Q: The target is an AAA domain-containing protein from Veillonellaceae: MAVIVSTASGKGGVGKTLITASLGITLSRLGKKVLLIDGDMGLRNMDLILGLENDCFYNICDLAEGKCFLEDAVLPVTDHLDFLPASQKESWETVFPAAMDTVMDDIHRLYDFIFIDCPAGMGKGVETAFRLSDRVILLVAPSWSSRRNADRLLPLIGKGKIWKYVLNRFTAKEGSGLSFQEVYDTLDEESFGGVIPYSIMADRLGNRGEIAEFREKSAYGRALYDVLRCLLKDKDIPAARWLSSLRLSDRENEEETERENDRNKRTERAGLSWHSSSSAYKWRRRR

The starting minibinder, our first template, is: MPPFLTEEDRERLERRIRKKEKTLAALQEELENSDDDSDDARHIKFKINKAQRILAYLRRILSRN

In silico complex, binder last:
Amino acid sequence: MAVIVSTASGKGGVGKTLITASLGITLSRLGKKVLLIDGDMGLRNMDLILGLENDCFYNICDLAEGKCFLEDAVLPVTDHLDFLPASQKESWETVFPAAMDTVMDDIHRLYDFIFIDCPAGMGKGVETAFRLSDRVILLVAPSWSSRRNADRLLPLIGKGKIWKYVLNRFTAKEGSGLSFQEVYDTLDEESFGGVIPYSIMADRLGNRGEIAEFREKSAYGRALYDVLRCLLKDKDIPAARWLSSLRLSDRENEEETERENDRNKRTERAGLSWHSSSSAYKWRRRR
Amino acid sequence: MPPFLTEEDRERLERRIRKKEKTLAALQEELENSDDDSDDARHIKFKINKAQRILAYLRRILSRN
């Protein structure tokens, strides 16, 4: 029977889809069979960050309506990771609850873990995802607006259900966003599930549809693993370790910026680009 | 029992398969011209594996229709 994990934020722009995919990738690298389910709407779909936007043929609605077999609706991402796409032609928010109820029993026995990238808002879709889930992640970006929107989802989480705040896109250095300490000090210790650092590498990979290539031994990758330990194994990881992760990520971001600058200089000197001698294919959105 | 694809959808699927086959061939050539064990070679190998998985997926759908 699969362990079902929902990721929700109450508002867009917090990195929910990228983190949902990255958590699934982390478990799949440990040999677990993982399914990613796209419950989110709009132009920021999970297929885009996985680079599969032009490869999906069936979706969860097709499956729920009996238009295909399960194995045709799921798209292989990596050896242990599958993806079940959302419908692009319908109001996904209104059909998601029925689609999930229809297919869940079949999916539940075929995977070790199922990650649901929750629909936006506080409607029936989020309620359905939370009802079906064993664990809920409330994702919080470094702003009070993000914290407030995550808190508005708390009443939708059933009493006695396991849930955690997971902080995302934080840095150790001062910037325009809230510090880790500012948000951490407002949380009950038992509700804190970790912090995932802002990662230029992860953002760049997501923008290119290449998130499945993120470096496992980066601050980003290590933080994802530690979040899973907190959520799934109830590990108590000290705040000092999370702070160290943020500091490491700050240094990695400086290195990533330098690597990108070097790559741009090499491309300019050689006259190369992504559509020159180094690549002969196109990336297209699914529509 | 699920319905068969329409003629239009079947033709669209066949076009996607041919396009992905061309992508895979280009990636394989690119790998041949890259330095072994480089970060570039690892990235190209990842893309090859991805394209191969997608082709198998699309071909499986086609074979049922």

A: All structures and binding effects here are computed, and none is measured.

Q: What does P2F/T23Y/I54M/R64L do to the binder?

A: It is predicted to weaken binding greatly. L64 gives up arginine's salt bridges to target E71 and D72, and F2 loses target K67 and C68. M54 trades target L52 for P76, while Y23 makes no lasting contact. The lost charge pairing is a plausible cause, though no edit is isolated.

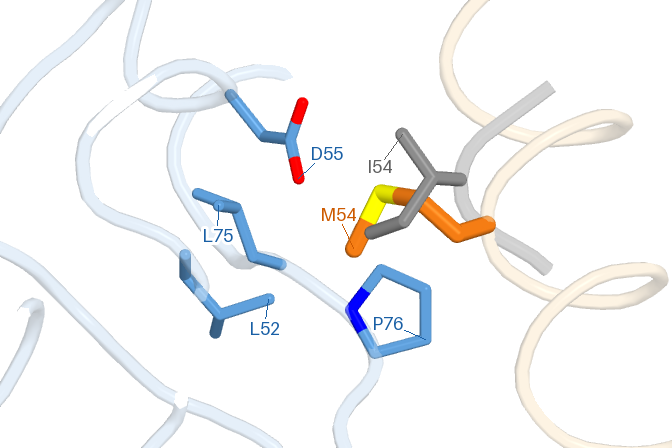
I54M beside target L52, D55, L75 and P76, with the old side chain gray, the new one orange and target residues blue. Throughout, dashed lines are the polar contacts of just the one model drawn; some don't hold up in repeat predictions, and the text doesn't count them.

Q: And R16Y/K20P/A26E/I61T?

A: Predicted affinity falls sharply, and the candidate cannot be placed reliably. In the template, binder K20 pairs with target D55, R16 hydrogen-bonds to the backbone of target C56, and I61 rests against target F57, Y58 and D72. Besides disturbing these contacts, the edits put a proline in the first helix, which may distort it.

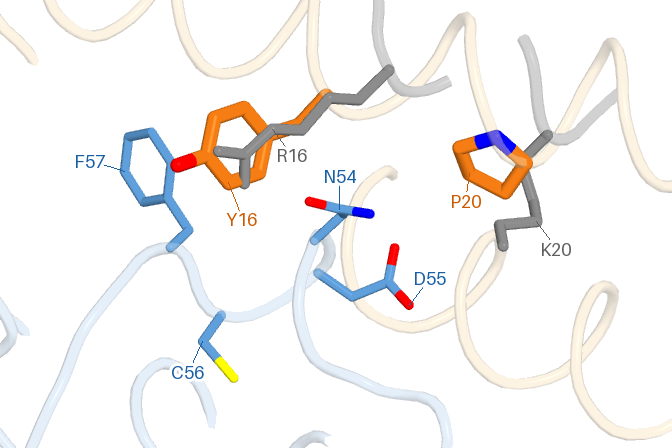
R16Y/K20P with target N54, D55, C56 and F57.

Q: How does P2W/L13Y/R53T/I61V fare?

A: It is predicted to be very damaging, again with no dependable placement. Threonine cannot reproduce the salt bridge from binder R53 to target D79. The other edits resize side chains that lie against target F57 or the K67–F69 loop, so poor fit may contribute.

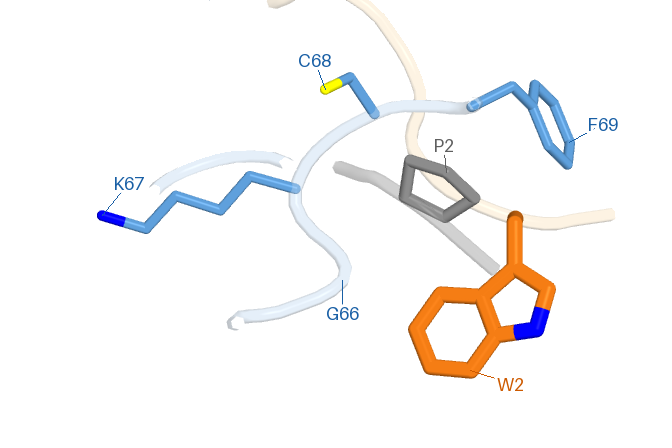
P2W with target G66, K67, C68 and F69.

Q: What about K19I/R64F?

A: Computed binding goes down. Binder position 19 has no persistent contact before or after, so suspicion falls on R64F. The ring only grazes target D72, keeping neither arginine's salt bridges nor its packing against target F69.

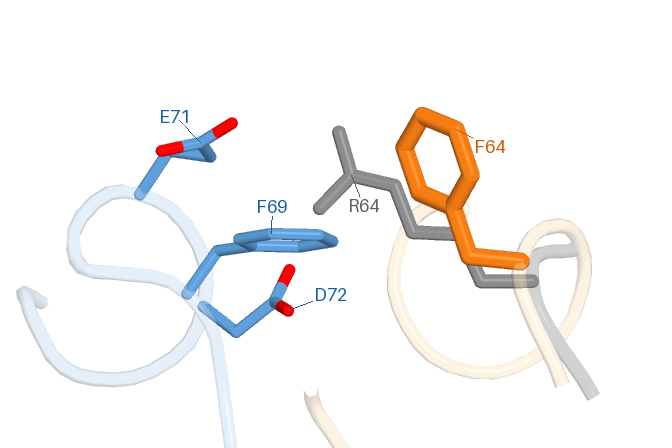
R64F with target F69, E71 and D72.

Q: What happens with E7P/D9Q/R12E/H43S?

A: This is predicted to strengthen binding, and it becomes the template. In the first helix, Q9 settles against target F57, E12 brushes it, and P7 has no steady partner. In the second, the smaller S43 keeps a hydrogen bond to target E213 but leaves E210, which gains a salt bridge from binder K47. Serine may make room for that pairing, but the credit belongs to the set.

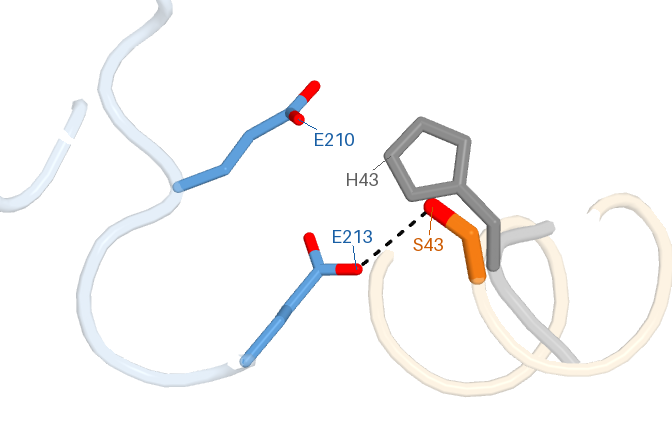
H43S with target E210 and E213.

Q: And Q9F/R64I on that template?

A: The pair is predicted to destabilize the complex severely, leaving its arrangement uncertain. Phenylalanine might in principle suit target F57, but isoleucine has no charge to offer target E71 and D72.

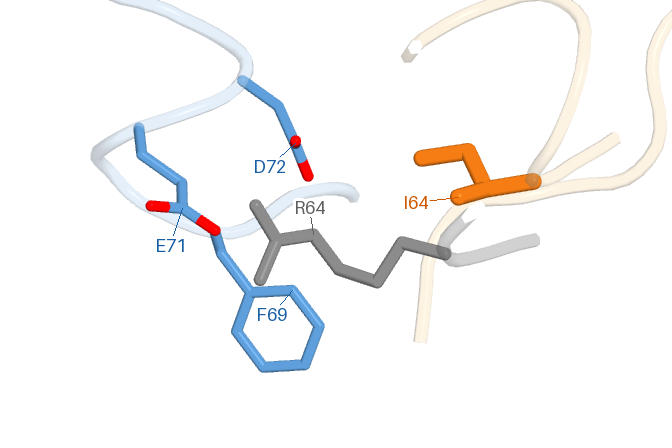
R64I with target F69, E71 and D72.

Q: What does K47D/R64H do?

A: Computed binding goes down steeply. D47 puts a negative charge near target E210 and E213, probably replacing lysine's attraction with repulsion, and binder S43 loses its hydrogen bond. H64 still packs and hydrogen-bonds at target E71 and D72, but without salt bridges.

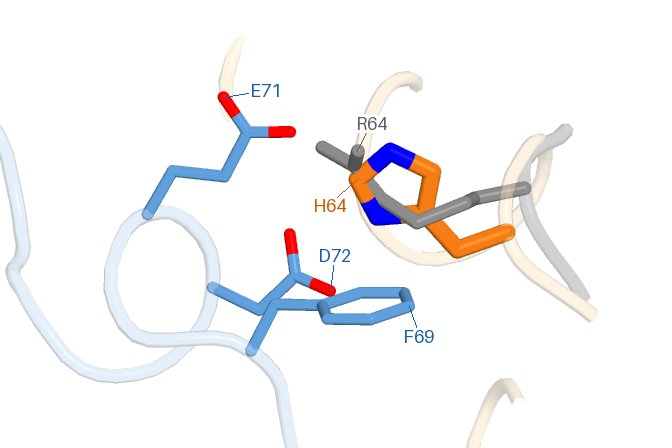
R64H with target F69, E71 and D72.

Q: How about I54Y/R64V?

A: Predicted affinity falls a long way, and no trustworthy binding mode emerges. Binder I54 sits among target L52, D55 and L75, where tyrosine may be too bulky. Valine also removes the charge at binder position 64, so either edit could be responsible.

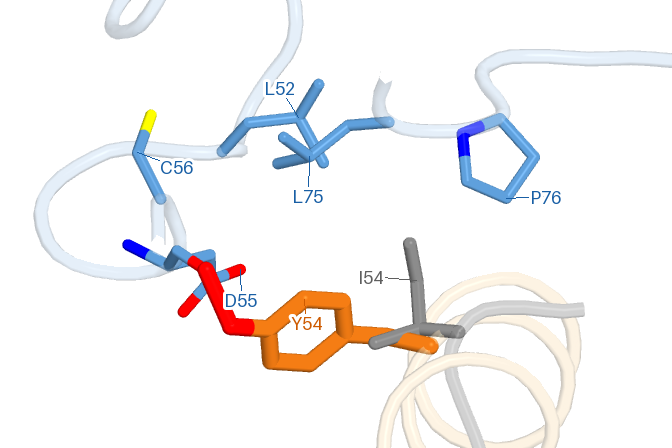
I54Y with target L52, D55, C56, L75 and P76.

Q: And K50I/Y57Q?

A: Predicted affinity rises, making this the template. The binder shifts, and I50 packs against target P76 in place of lysine's hydrogen bonds to the backbone of target L50 and G51. Q57 sheds tyrosine's packing on target L75 and P76 but hydrogen-bonds to the backbone of target E71 and V74. A flexible amide may suit that backbone, and a nonpolar side chain the proline ring, though their effects cannot be separated.

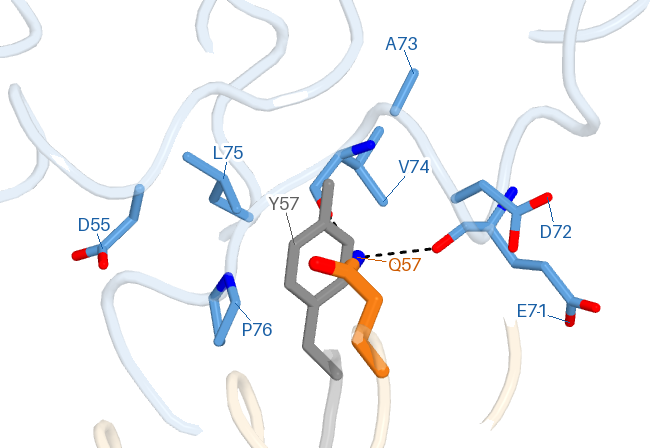
Y57Q with target D55 and E71 through P76.

Q: What comes of R16I/L58K?

A: It is predicted to stabilize the complex and is carried forward. I16 loses a hydrogen bond to target C56 but stays against target F57. K58 reaches the backbone of target D55, where leucine made no lasting contact. Binder Q9 and E12 now also press on target F57, and binder K19 meets target N54, so fuller coverage of this loop may explain the gain.

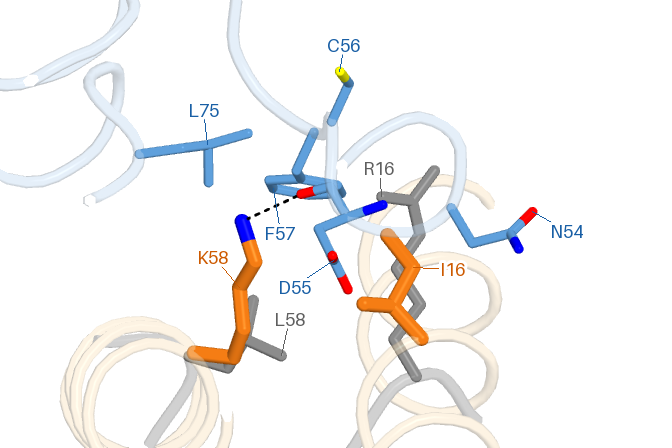
R16I/L58K with target N54 through F57 and L75.

Q: What about R53Y/R60P?

A: This is predicted to be highly damaging. The binder docks differently, with Y53 at target L154, I157 and W163. Losing the salt bridge to target D79 and placing proline in the second helix could each undermine the original arrangement.

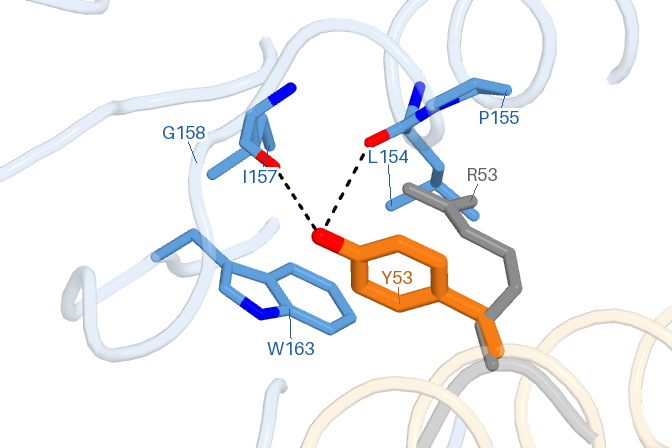
R53Y with target L154, I157 and W163, the old binder overlaid on the new pose.

Q: And L13M/K19E/S43Q/N49R?

A: It is predicted to be tolerated, with binding about level, so the template stays. R49 gains a salt bridge to target D79, and M13 still covers target F57. However, E19 lets go of target N54, and Q43 touches target E213 without serine's hydrogen bond. Gains and losses may cancel.

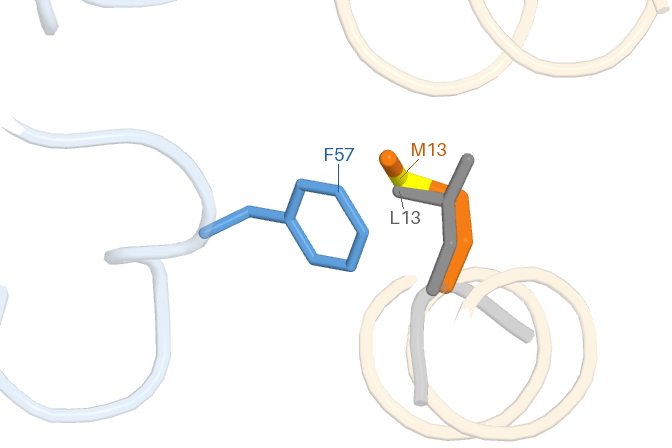
L13M with target F57.

Q: How does P2G/L13V/I54Y/R60H do?

A: Computed binding goes down markedly. G2 surrenders most of proline's packing on the target K67–F69 loop, H60 has no steady contact, and binder Q57 loses target D72. V13 still meets target F57, and Y54 even hydrogen-bonds to the backbone of target D55, so tyrosine can be accommodated and its share of the harm is unclear.

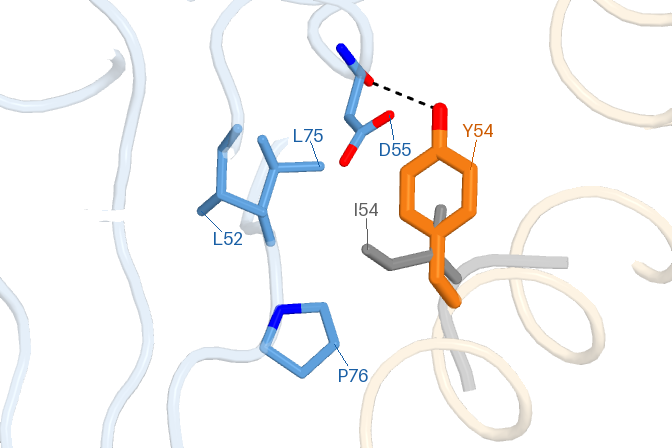
I54Y with target L52, D55, L75 and P76.

Q: What does R60Q/R64K give?

A: It is predicted to weaken binding drastically, with no reliable docking. Binder R60 only skims the target, and K64 preserves the charge, so the template's contacts do not readily explain this. Arginine's broad, flat end may matter at target F69 and D72, but R60Q could also contribute.

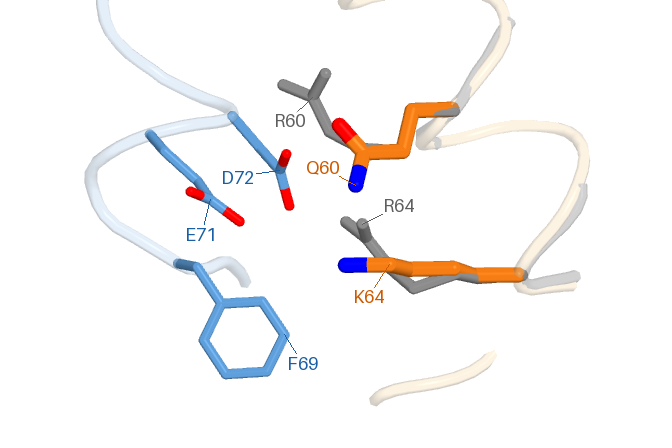
R60Q/R64K with target F69, E71 and D72, the candidate overlaid on the template's pose.

Q: And P3Y/L5V/L13W/I16Y?

A: Predicted affinity falls substantially. W13 and Y16 both reach target F57, but the binder shifts. Y3 takes over target C68 and F69 from binder P2, while binder V5 and Q9 come away from target F57. The larger rings may displace neighbors that already fit.

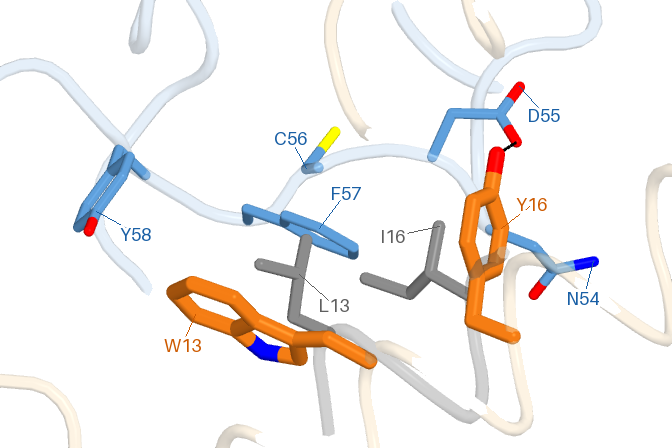
L13W/I16Y with target N54 through Y58.

Q: What about P3D/K58M?

A: It is predicted to be damaging. D3 hardly reaches target K67 despite their opposite charges, whereas proline packs there. M58 exchanges a hydrogen bond to the backbone of target D55 for contact with target F57, which apparently fails to offset the losses.

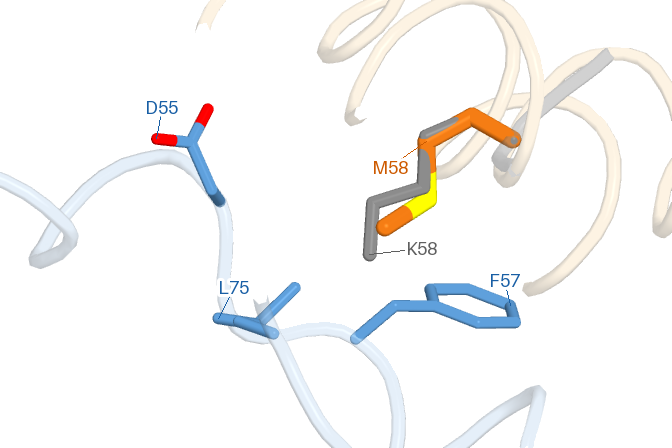
K58M with target D55, F57 and L75.

Q: And Q9E/I16M?

A: Computed binding is essentially unchanged, and the template is kept. M16 holds target F57 and adds D55, perhaps balancing E9's looser contact with that ring and binder K19's lost packing on target N54.

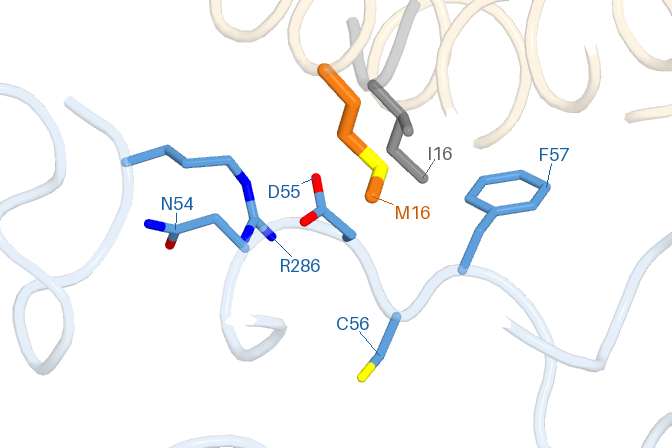
I16M with target N54 through F57 and R286.

Q: Which design is best overall?

A: The one carrying E7P/D9Q/R12E/R16I/H43S/K50I/Y57Q/L58K, with a confidently modelled interface and predicted affinity far above the start: MPPFLTPEQREELERIIRKKEKTLAALQEELENSDDDSDDARSIKFKINIAQRILAQKRRILSRN

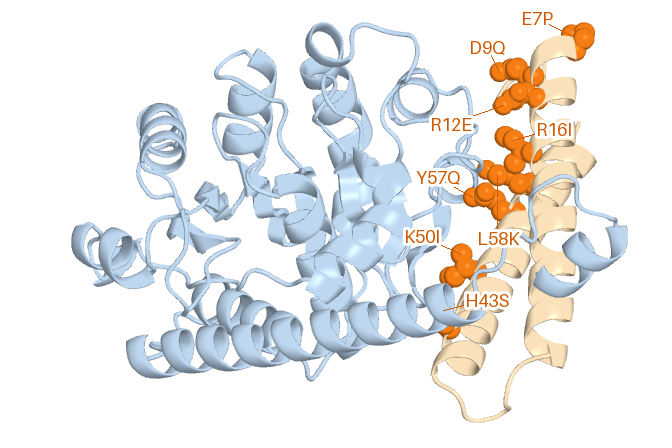
The final complex, target pale blue and binder pale orange, with side chains that differ from the start as orange spheres.

Q: What does this target want from a binder?

A: The predictions favor surrounding target F57 with medium-sized side chains: nonpolar L5, L13 and I16, supported by Q9 and E12. Methionine appears acceptable at binder position 13 or 16. Binder P2 and P3 fit the target K67–F69 loop, I50 and I54 cover target P76, I61 meets target Y58, and F46 lies on target A212 and E213.

Around this packing, they favor positive charges facing the target's acids: binder K20 at D55, K47 at E210, R53 at D79 and R64 at D72. Binder Q57 and K58 supply hydrogen bonds to the target backbone, and S43 supplies one to target E213.

They disfavor replacing binder R64, although every replacement comes with other edits. With the same caution, they argue against an acid at binder position 47, proline at 20 or 60, tyrosine at 54, removing the N-terminal prolines, and crowding target F57 with large rings.